Designing a minibinder against a Fretibacterium response regulator

A phenylalanine stands out on the target surface, in a helix it shares with several methionines and aspartates, next to a loop carrying a lysine and a proline. The target is a response regulator from Fretibacterium, or possibly one domain of it, and the binder is a helical protein of 84 residues. All structures and binding effects described here are computed, and none is measured.

Target sequence: MPRNVFIIDDADFMIDMIRMILEDADYRVVGASTDSVIALSQLRELAVAPKPTAVDIVIVDLHMPKLDGFETVRRLREIFPTAKVLLVTANSSLPVALKARELKIDGFVVKPFEPEVLVEQIARLA

Starting binder: MKDEEIIEKAAKKIEELFEIVKELFDSDDEEIRKIAEEKFGNKPAEYINLAEELLQELKQEGYGPSILLKIYLKFVEIIKRFNQ

Structure prediction before any mutation:
């Protein structure tokens, strides 16, 4: 069964690129948004629809204009408590790593990344 | 226009932008370096910001995901070189 992925990244080209990489690797992208607030609304809709869609993995960009990525993670887990979270970040500093550990982030990918790195990291979350 | 020509044009554009960023962050003048850090954060992050901005512009011009991925991969190579 293909695993269901939701993508949250403020860059449209990044969403398109990640979607293409993951669908080529047999993941199913069930949603994406460039806006974290809209993304949370879309995740809620997926959870409560008459035919609910499971979300197994959420890819979250750390830097987002309206709501930071860590707060987005906190809120998305209220909607899908068992979803695995993969952070995508340009910042791998110690404060970021400590906060990711506090939130029990399941993995991260440092920008810039090559497609095989993304696929390898997401596969480890299974 | 062939994919290779598009990629080369984008690569030349991003290298020119990266050289400007490098000059600011590597300036002999400590005050210029401080201002660059305040406005742009750090050099590796600004390279990524510029690359993403250019890719977004190319998407708005109508380039599709396949060619954008090829340009992105080229930008990754260039970023690695500038971060050495």
């Amino acid at each position: 069964m293909p695993r269901n992925v939701f993508i949250i990244d403020d860059a449209d080209f990044m969403i398109d690129m990640i979607r293409m990489i993951l669908e080529d690797a047999d993941y199913r992208v069930v949603g994406a948004s460039t806006d974290s607030v809209i993304a949370l609304s879309q995740l809620r809709e997926l959870a409560v629809a008459p035919k609910p869609t499971a979300v197994d993995i959420v890819i979250v960009d750390l830097h987002m204009p309206k709501l930071d990525g860590f707060e987005t993670v906190r809120r998305l887990r209220e909607i899908f408590p068992t979803a695995k979270v993969l952070l995508v970040t340009a910042n791998s500093s110690l404060p970021v790593a400590l906060k990711a550990r506090e939130l029990k982030i399941d993995g991260f990918v440092v920008k810039p990344f090559e497609p095989e790195v993304l696929v390898e990291q997401i596969a480890r979350l299974a | 226009m062939k994919d290779e020509e598009i990629i080369e044009k984008a690569a030349k554009k991003i290298e020119e932008l990266f050289e400007i960023v490098k000059e600011l962050f590597d300036s002999d003048d400590e005050e210029i370096r401080k201002i660059a850090e305040e406005k742009f954060g750090n050099k590796p992050a600004e390279y990524i910001n510029l690359a993403e901005e250019l890719l977004q512009e190319l998407k708005q011009e109508g380039y599709g995901p396949s060619i954008l991925l090829k340009i992105y991969l080229k930008f990754v190579e260039i970023i690695k070189r500038f971060n050495q």

The binder's third helix runs past the target's A90, K111, F13 and D16, while its fourth covers target M17, M20 and the stretch from P112 to P115. Changes are always made in the binder. Each round builds on the current lead, the best design so far, and is compared with it.

Round 1. The changes are S66->K and L73->V, both in helix 4, where S66 grazes target M20 and L73 rests on target P115. Predicted binding is essentially unchanged, and the starting design stays the lead. K66 reaches M20 and V73 still meets P115, so a smaller nonpolar side chain seems able to stand in for the leucine.

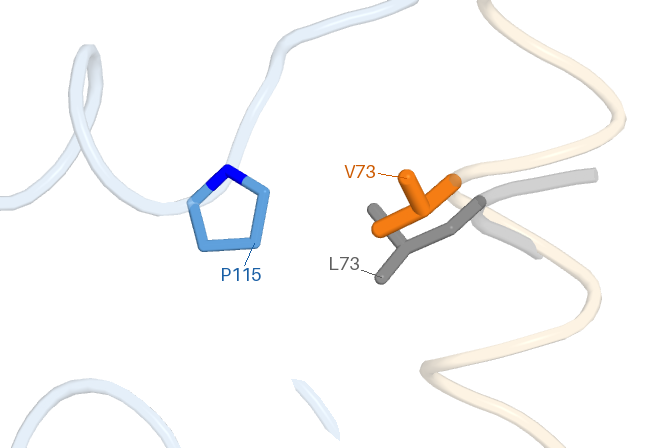
L73->V beside target P115, with the old side chain gray, the new one orange and the target blue. The close-ups each come from a single predicted structure, whose polar contacts are dashed; some don't hold up in repeat predictions, and the text doesn't count them.

Round 2. In helix 3, I48->Y and E52->W are tried together. I48 lies against target A90, K111 and P112, while E52 touches target F13 and forms a salt bridge with K111. The result is a large predicted loss, and no reliable bound structure emerges. Two bulky rings may crowd this stretch, and tryptophan cannot supply the charge that pairs with K111.

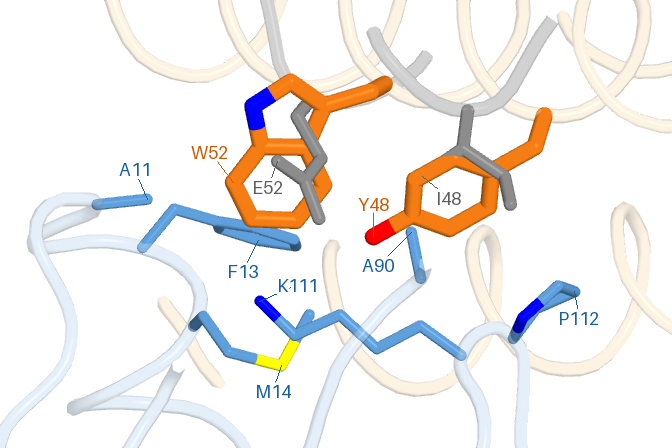
I48->Y and E52->W near target F13, A90, K111 and P112.

Round 3. S66->R and L73->Y revisit the positions facing target M20 and P115. This pair brings a predicted loss. The binder cannot be placed with confidence, so contacts offer no explanation, although both replacements demand more room.

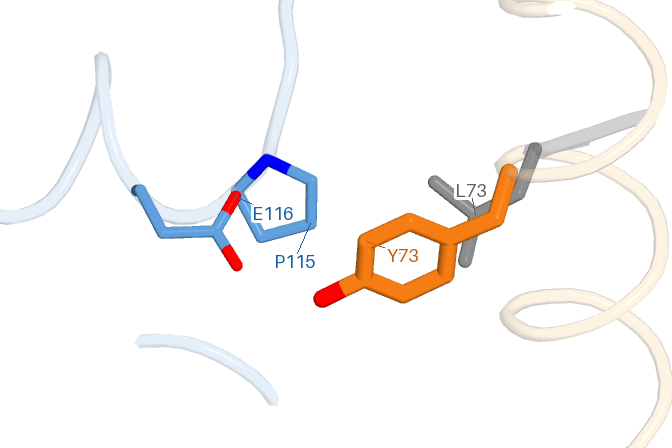
L73->Y with target P115 and E116.

Round 4. Q56->R replaces a helix 3 glutamine that brushes target A11, D12 and F13, and L73->N replaces the leucine on target P115. Again there is a predicted loss. The binding geometry is uncertain, and either change could be responsible.

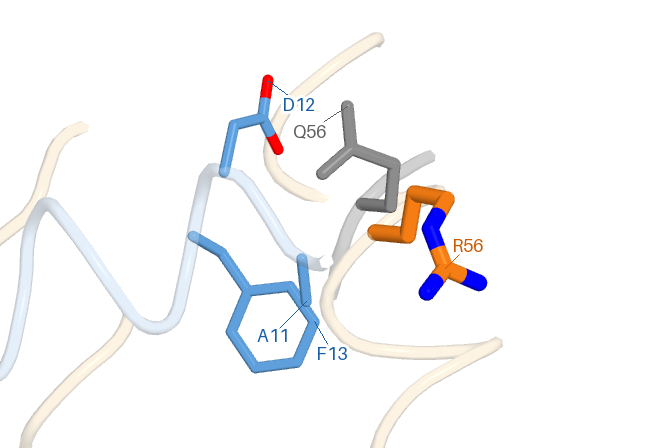
Q56->R with target A11, D12 and F13.

Round 5. A45->E alters a helix 3 residue with no consistent target contact, and I48->V shortens the side chain against target A90, K111 and P112. A predicted gain follows, and both changes enter the current lead. E45 hydrogen bonds to target H63 and touches A90, while V48 keeps A90 and K111 but lets go of P112. The added polar contact may help, as may the compact valine, but their shares cannot be separated.

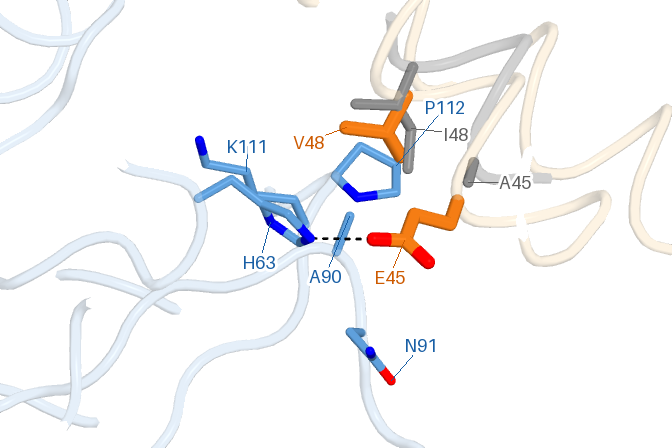
A45->E and I48->V near target H63, A90, K111 and P112.

Round 6. E45->F and V48->E act on the same pair, with E45 bonded to target H63 and V48 against target A90 and K111. The predicted loss is large. F45 meets target A90 and N91 but lacks the hydrogen bond. E48 touches A90, K111 and P112 without forming a salt bridge, so it probably puts a poorly compensated charge where a nonpolar group sat.

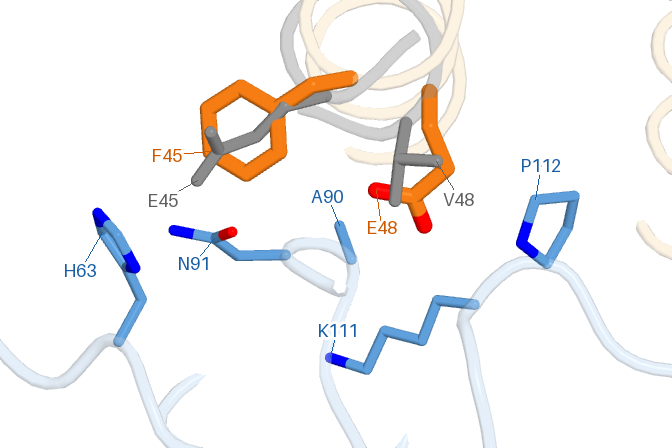
E45->F and V48->E near target H63, A90, N91 and K111.

Round 7. E45->T is paired with K59->N. Besides the E45 bond to target H63, this involves a helix 3 lysine that lies along target D12 and F13 and forms a salt bridge with D16. Together they give a predicted loss. T45 only skims target A90 and N91, and N59 retains F13 alone, suggesting that both are too short to reach the former polar partners.

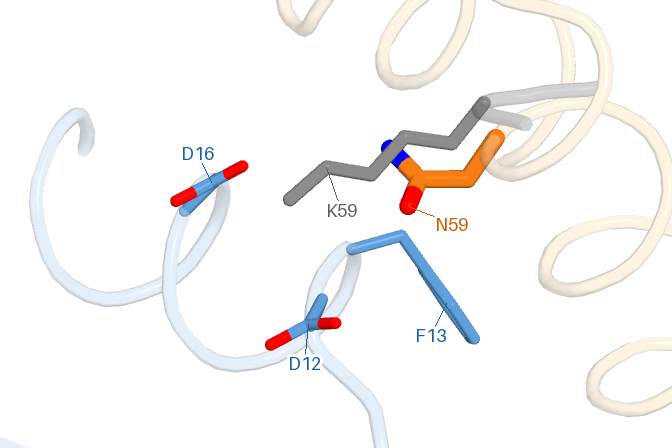
K59->N with target D12, F13 and D16.

Round 8. E52->M replaces the glutamate that touches target F13 and M14 and pairs with K111, while V76->A trims a helix 4 contact with target P112. The outcome is a predicted loss. M52 keeps only F13, and although A76 still meets P112, binder I79 no longer does. The missing salt bridge and thinner cover over the proline are both plausible causes.

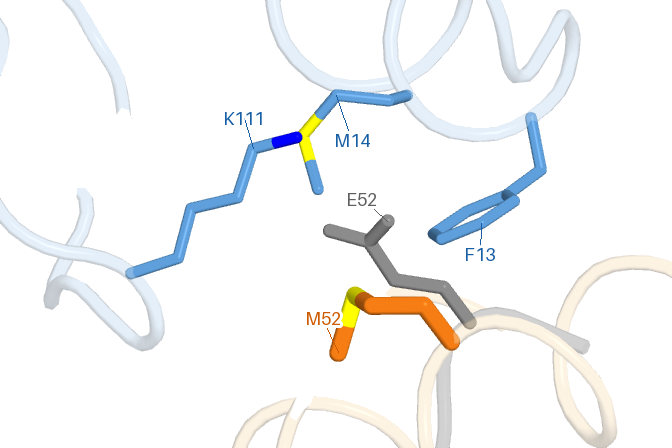
E52->M with target F13, M14 and K111.

Round 9. K59->D and K80->R change two lysines, which form salt bridges with target D16 and E114 respectively. This variant shows a predicted loss. R80 preserves its bridge. D59 touches target F13 and hydrogen bonds to its backbone, but sits close to the negative charge of D16, making repulsion the likelier cause.

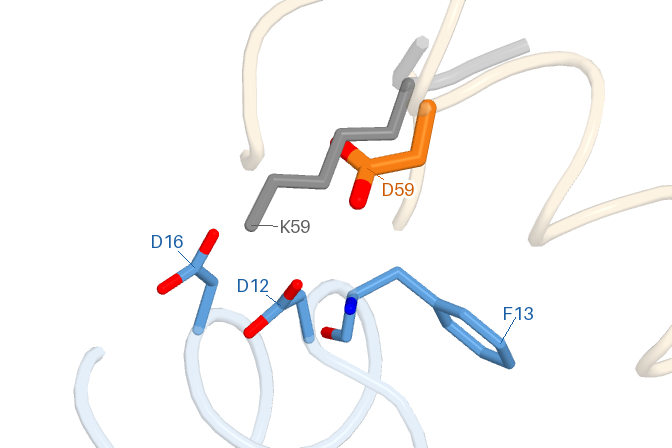
K59->D with target D12, F13 and D16.

Round 10. P65->M and L73->A change the helix 4 contacts with target M20 and P115 respectively. A predicted loss results. M65 spreads across target F13, D16, M17 and M20, whereas A73 has no lasting contact. Binder E52 also leaves F13 and sits near the like charge of target D9, so the wider reach of M65 may come at the expense of fit elsewhere.

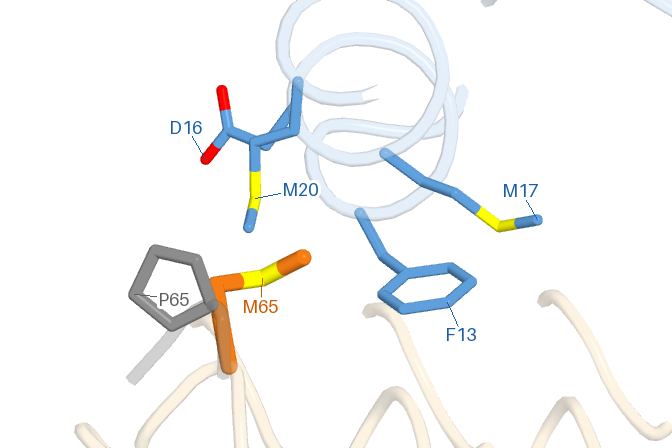
P65->M with target F13, D16, M17 and M20.

Round 11. K59->Y replaces the lysine that touches target D12 and F13 and pairs with D16, and S66->A alters a serine that now has no regular contact. The pair yields a predicted gain and is carried forward. Y59 lies against D12, F13 and D16 and hydrogen bonds to D16, while A66 just grazes target M20. Tyrosine plausibly suits this spot by offering a ring to the phenylalanine and a hydroxyl to the aspartate, though the alanine, which favors helices, may also contribute.

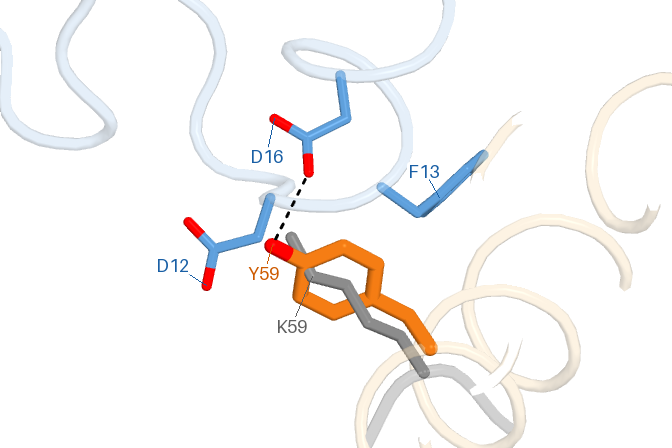
K59->Y with target D12, F13 and D16.

Round 12. E52->D shortens the glutamate that touches target F13 and pairs with K111, and L68->Y enlarges a helix 4 residue at the fringe of F13. Here the predicted loss is large. D52 hardly reaches either partner, Y68 finds no stable contact, and binder Q56 loses a hydrogen bond to the F13 backbone. The packing around the phenylalanine appears to be disturbed.

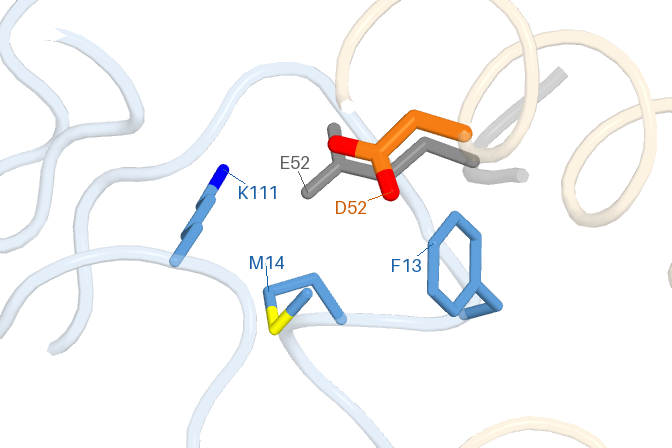
E52->D with target F13, M14 and K111.

Round 13. The changes are E45->I and L69->P. In the current lead E45 only brushes target A90 and N91, while L69, in helix 4, covers target M17, M20 and P115. They produce a predicted loss. I45 settles against A90 and N91, but P69 scarcely meets the methionines. Proline gives up nonpolar reach and, lacking a backbone NH, may also distort the helix.

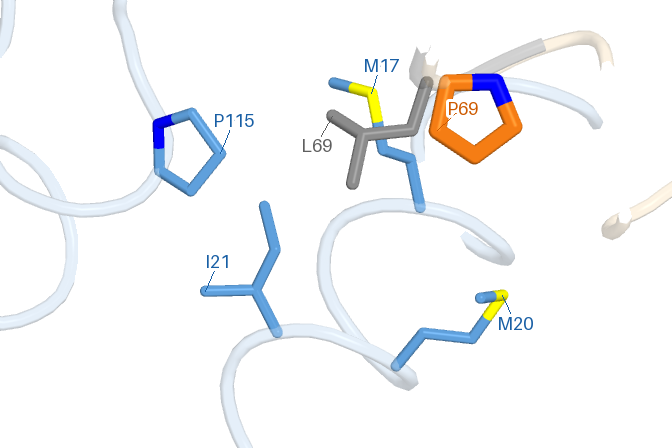
L69->P with target M17, M20, I21 and P115.

Round 14. E45->L and L68->A replace two light contacts, the first with target A90 and N91 and the second with target F13. A large predicted loss follows. L45 lies against A90 and N91, and A68 makes no steady contact. The contacts do not explain so large an effect. With both replacements of L68 appearing in large losses, that leucine may support the binder's own packing.

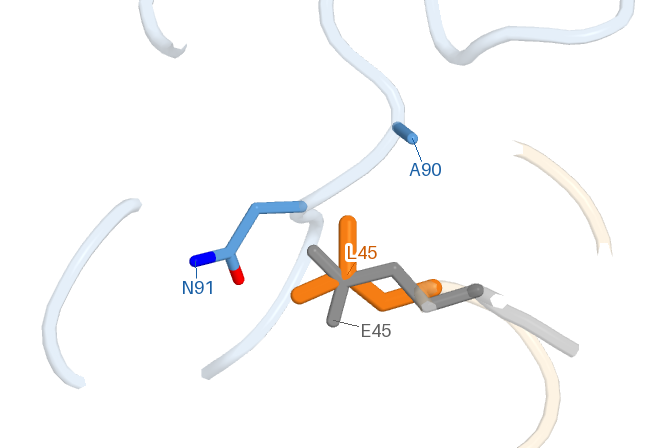
E45->L with target A90 and N91.

Round 15. E52->D returns, this time with L69->I. E52 touches target F13 and pairs with K111, and L69 spans target M17, M20 and P115. The combination gives a predicted loss. D52 holds the salt bridge but loses F13, and I69 holds the methionines but loses P115. The length of glutamate and the shape of leucine each seem to let one residue serve two parts of the site.

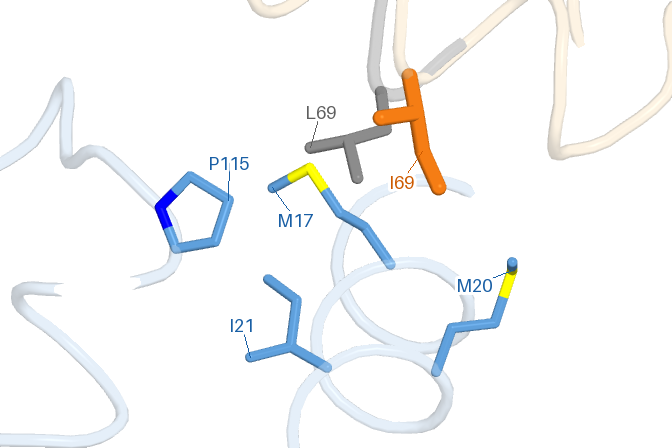
L69->I with target M17, M20, I21 and P115.

Round 16. P44->R changes a helix 3 residue with no settled target contact, and L73->Q changes one lying against target E114 and P115. This brings a predicted gain, and both changes join the current lead. R44 hydrogen bonds to the backbone of target K111, and binder E45 gains a hydrogen bond to target N91, while Q73 only skims P115. The new bonds are the likeliest explanation, although neither change is tested alone.

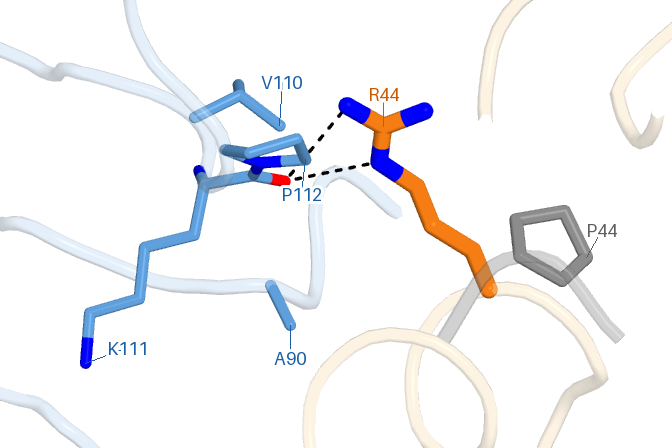
P44->R with target A90, V110, K111 and P112.

Round 17. N42->L alters a loop residue that grazes target N91. Q56->R replaces a glutamine that now touches target F13 and hydrogen bonds to the backbone of D12 and F13. The variant suffers a large predicted loss. L42 makes no lasting contact, and R56 keeps the F13 contact without the bonds. Arginine here also accompanies the loss in round 4, which suggests that glutamine better matches this stretch of backbone.

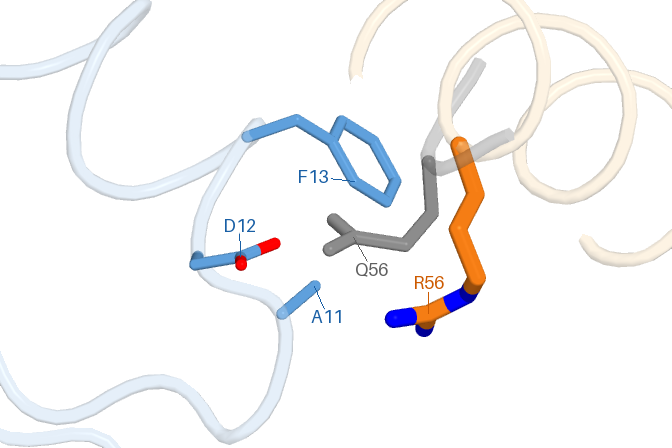
Q56->R with target A11, D12 and F13.

Round 18. Y59->I and Y72->I replace two tyrosines. Y59 covers target D12 and F13 and bonds to D16, while Y72, in helix 4, touches target M14, M17, P112 and F113 and bonds to the F113 backbone. The result is a large predicted loss, with no dependable bound structure. Isoleucine has neither the broad ring nor the hydroxyl, so two anchors are probably weakened at once.

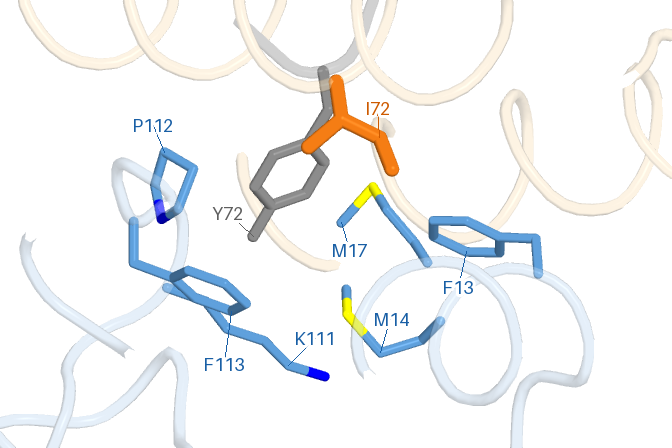
Y72->I, laid onto the earlier design's pose, near target M14, M17, P112 and F113.

Round 19. P65->L changes the contact with target D16 and M20, and Y72->D replaces the tyrosine reaching from target M14 and M17 to P112 and F113. Once more the predicted loss is large. L65 keeps both partners, but D72 retains only M17 and lacks the backbone bond. A short, charged side chain in this largely nonpolar hollow is the likely problem.

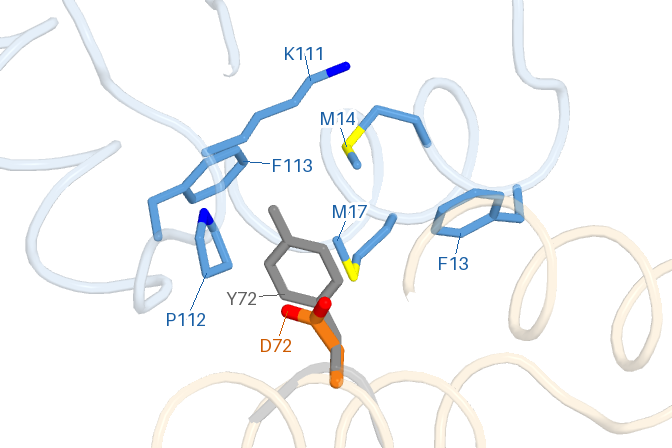
Y72->D near target M14, M17, P112 and F113.

The best design overall comes from round 16 and carries P44->R, A45->E, I48->V, K59->Y, S66->A and L73->Q. It shows a large predicted gain over the start, with a confidently modelled interface.

Final binder: MKDEEIIEKAAKKIEELFEIVKELFDSDDEEIRKIAEEKFGNKREEYVNLAEELLQELYQEGYGPAILLKIYQKFVEIIKRFNQ

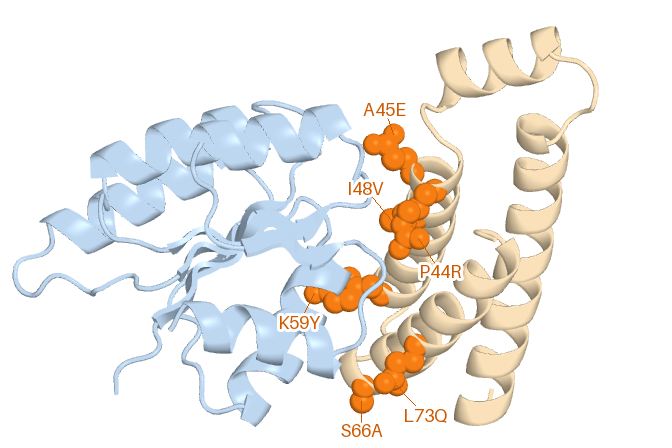
The final complex, with the target pale blue, the binder pale orange and the side chains that differ from the start as orange spheres.

The predictions favor a nonpolar center bordered by well-placed polar bonds, although paired changes leave each single preference an inference. Around target F13, the favored binder has L55 for packing, Q56 for backbone hydrogen bonds, Y59 to offer a ring and bond to target D16, and E52 to span F13 and the charge of target K111. In helix 4, L69 covers target M17, M20, I21 and P115, and Y72 links the methionines to the backbone of target F113, while F75, V76 and I79 surround target P112. At the edge, the predictions favor a compact V48, with R44 and E45 bonding to the target's K111 backbone and N91.

They disfavor aspartate at binder position 59, a shorter or uncharged residue at 52, bulk or charge at 48, arginine at 56 and proline at 69. Replacing P65, L68 or Y72, or trading E45 for a nonpolar residue, also accompanies predicted losses, even when the new side chain touches more of the target.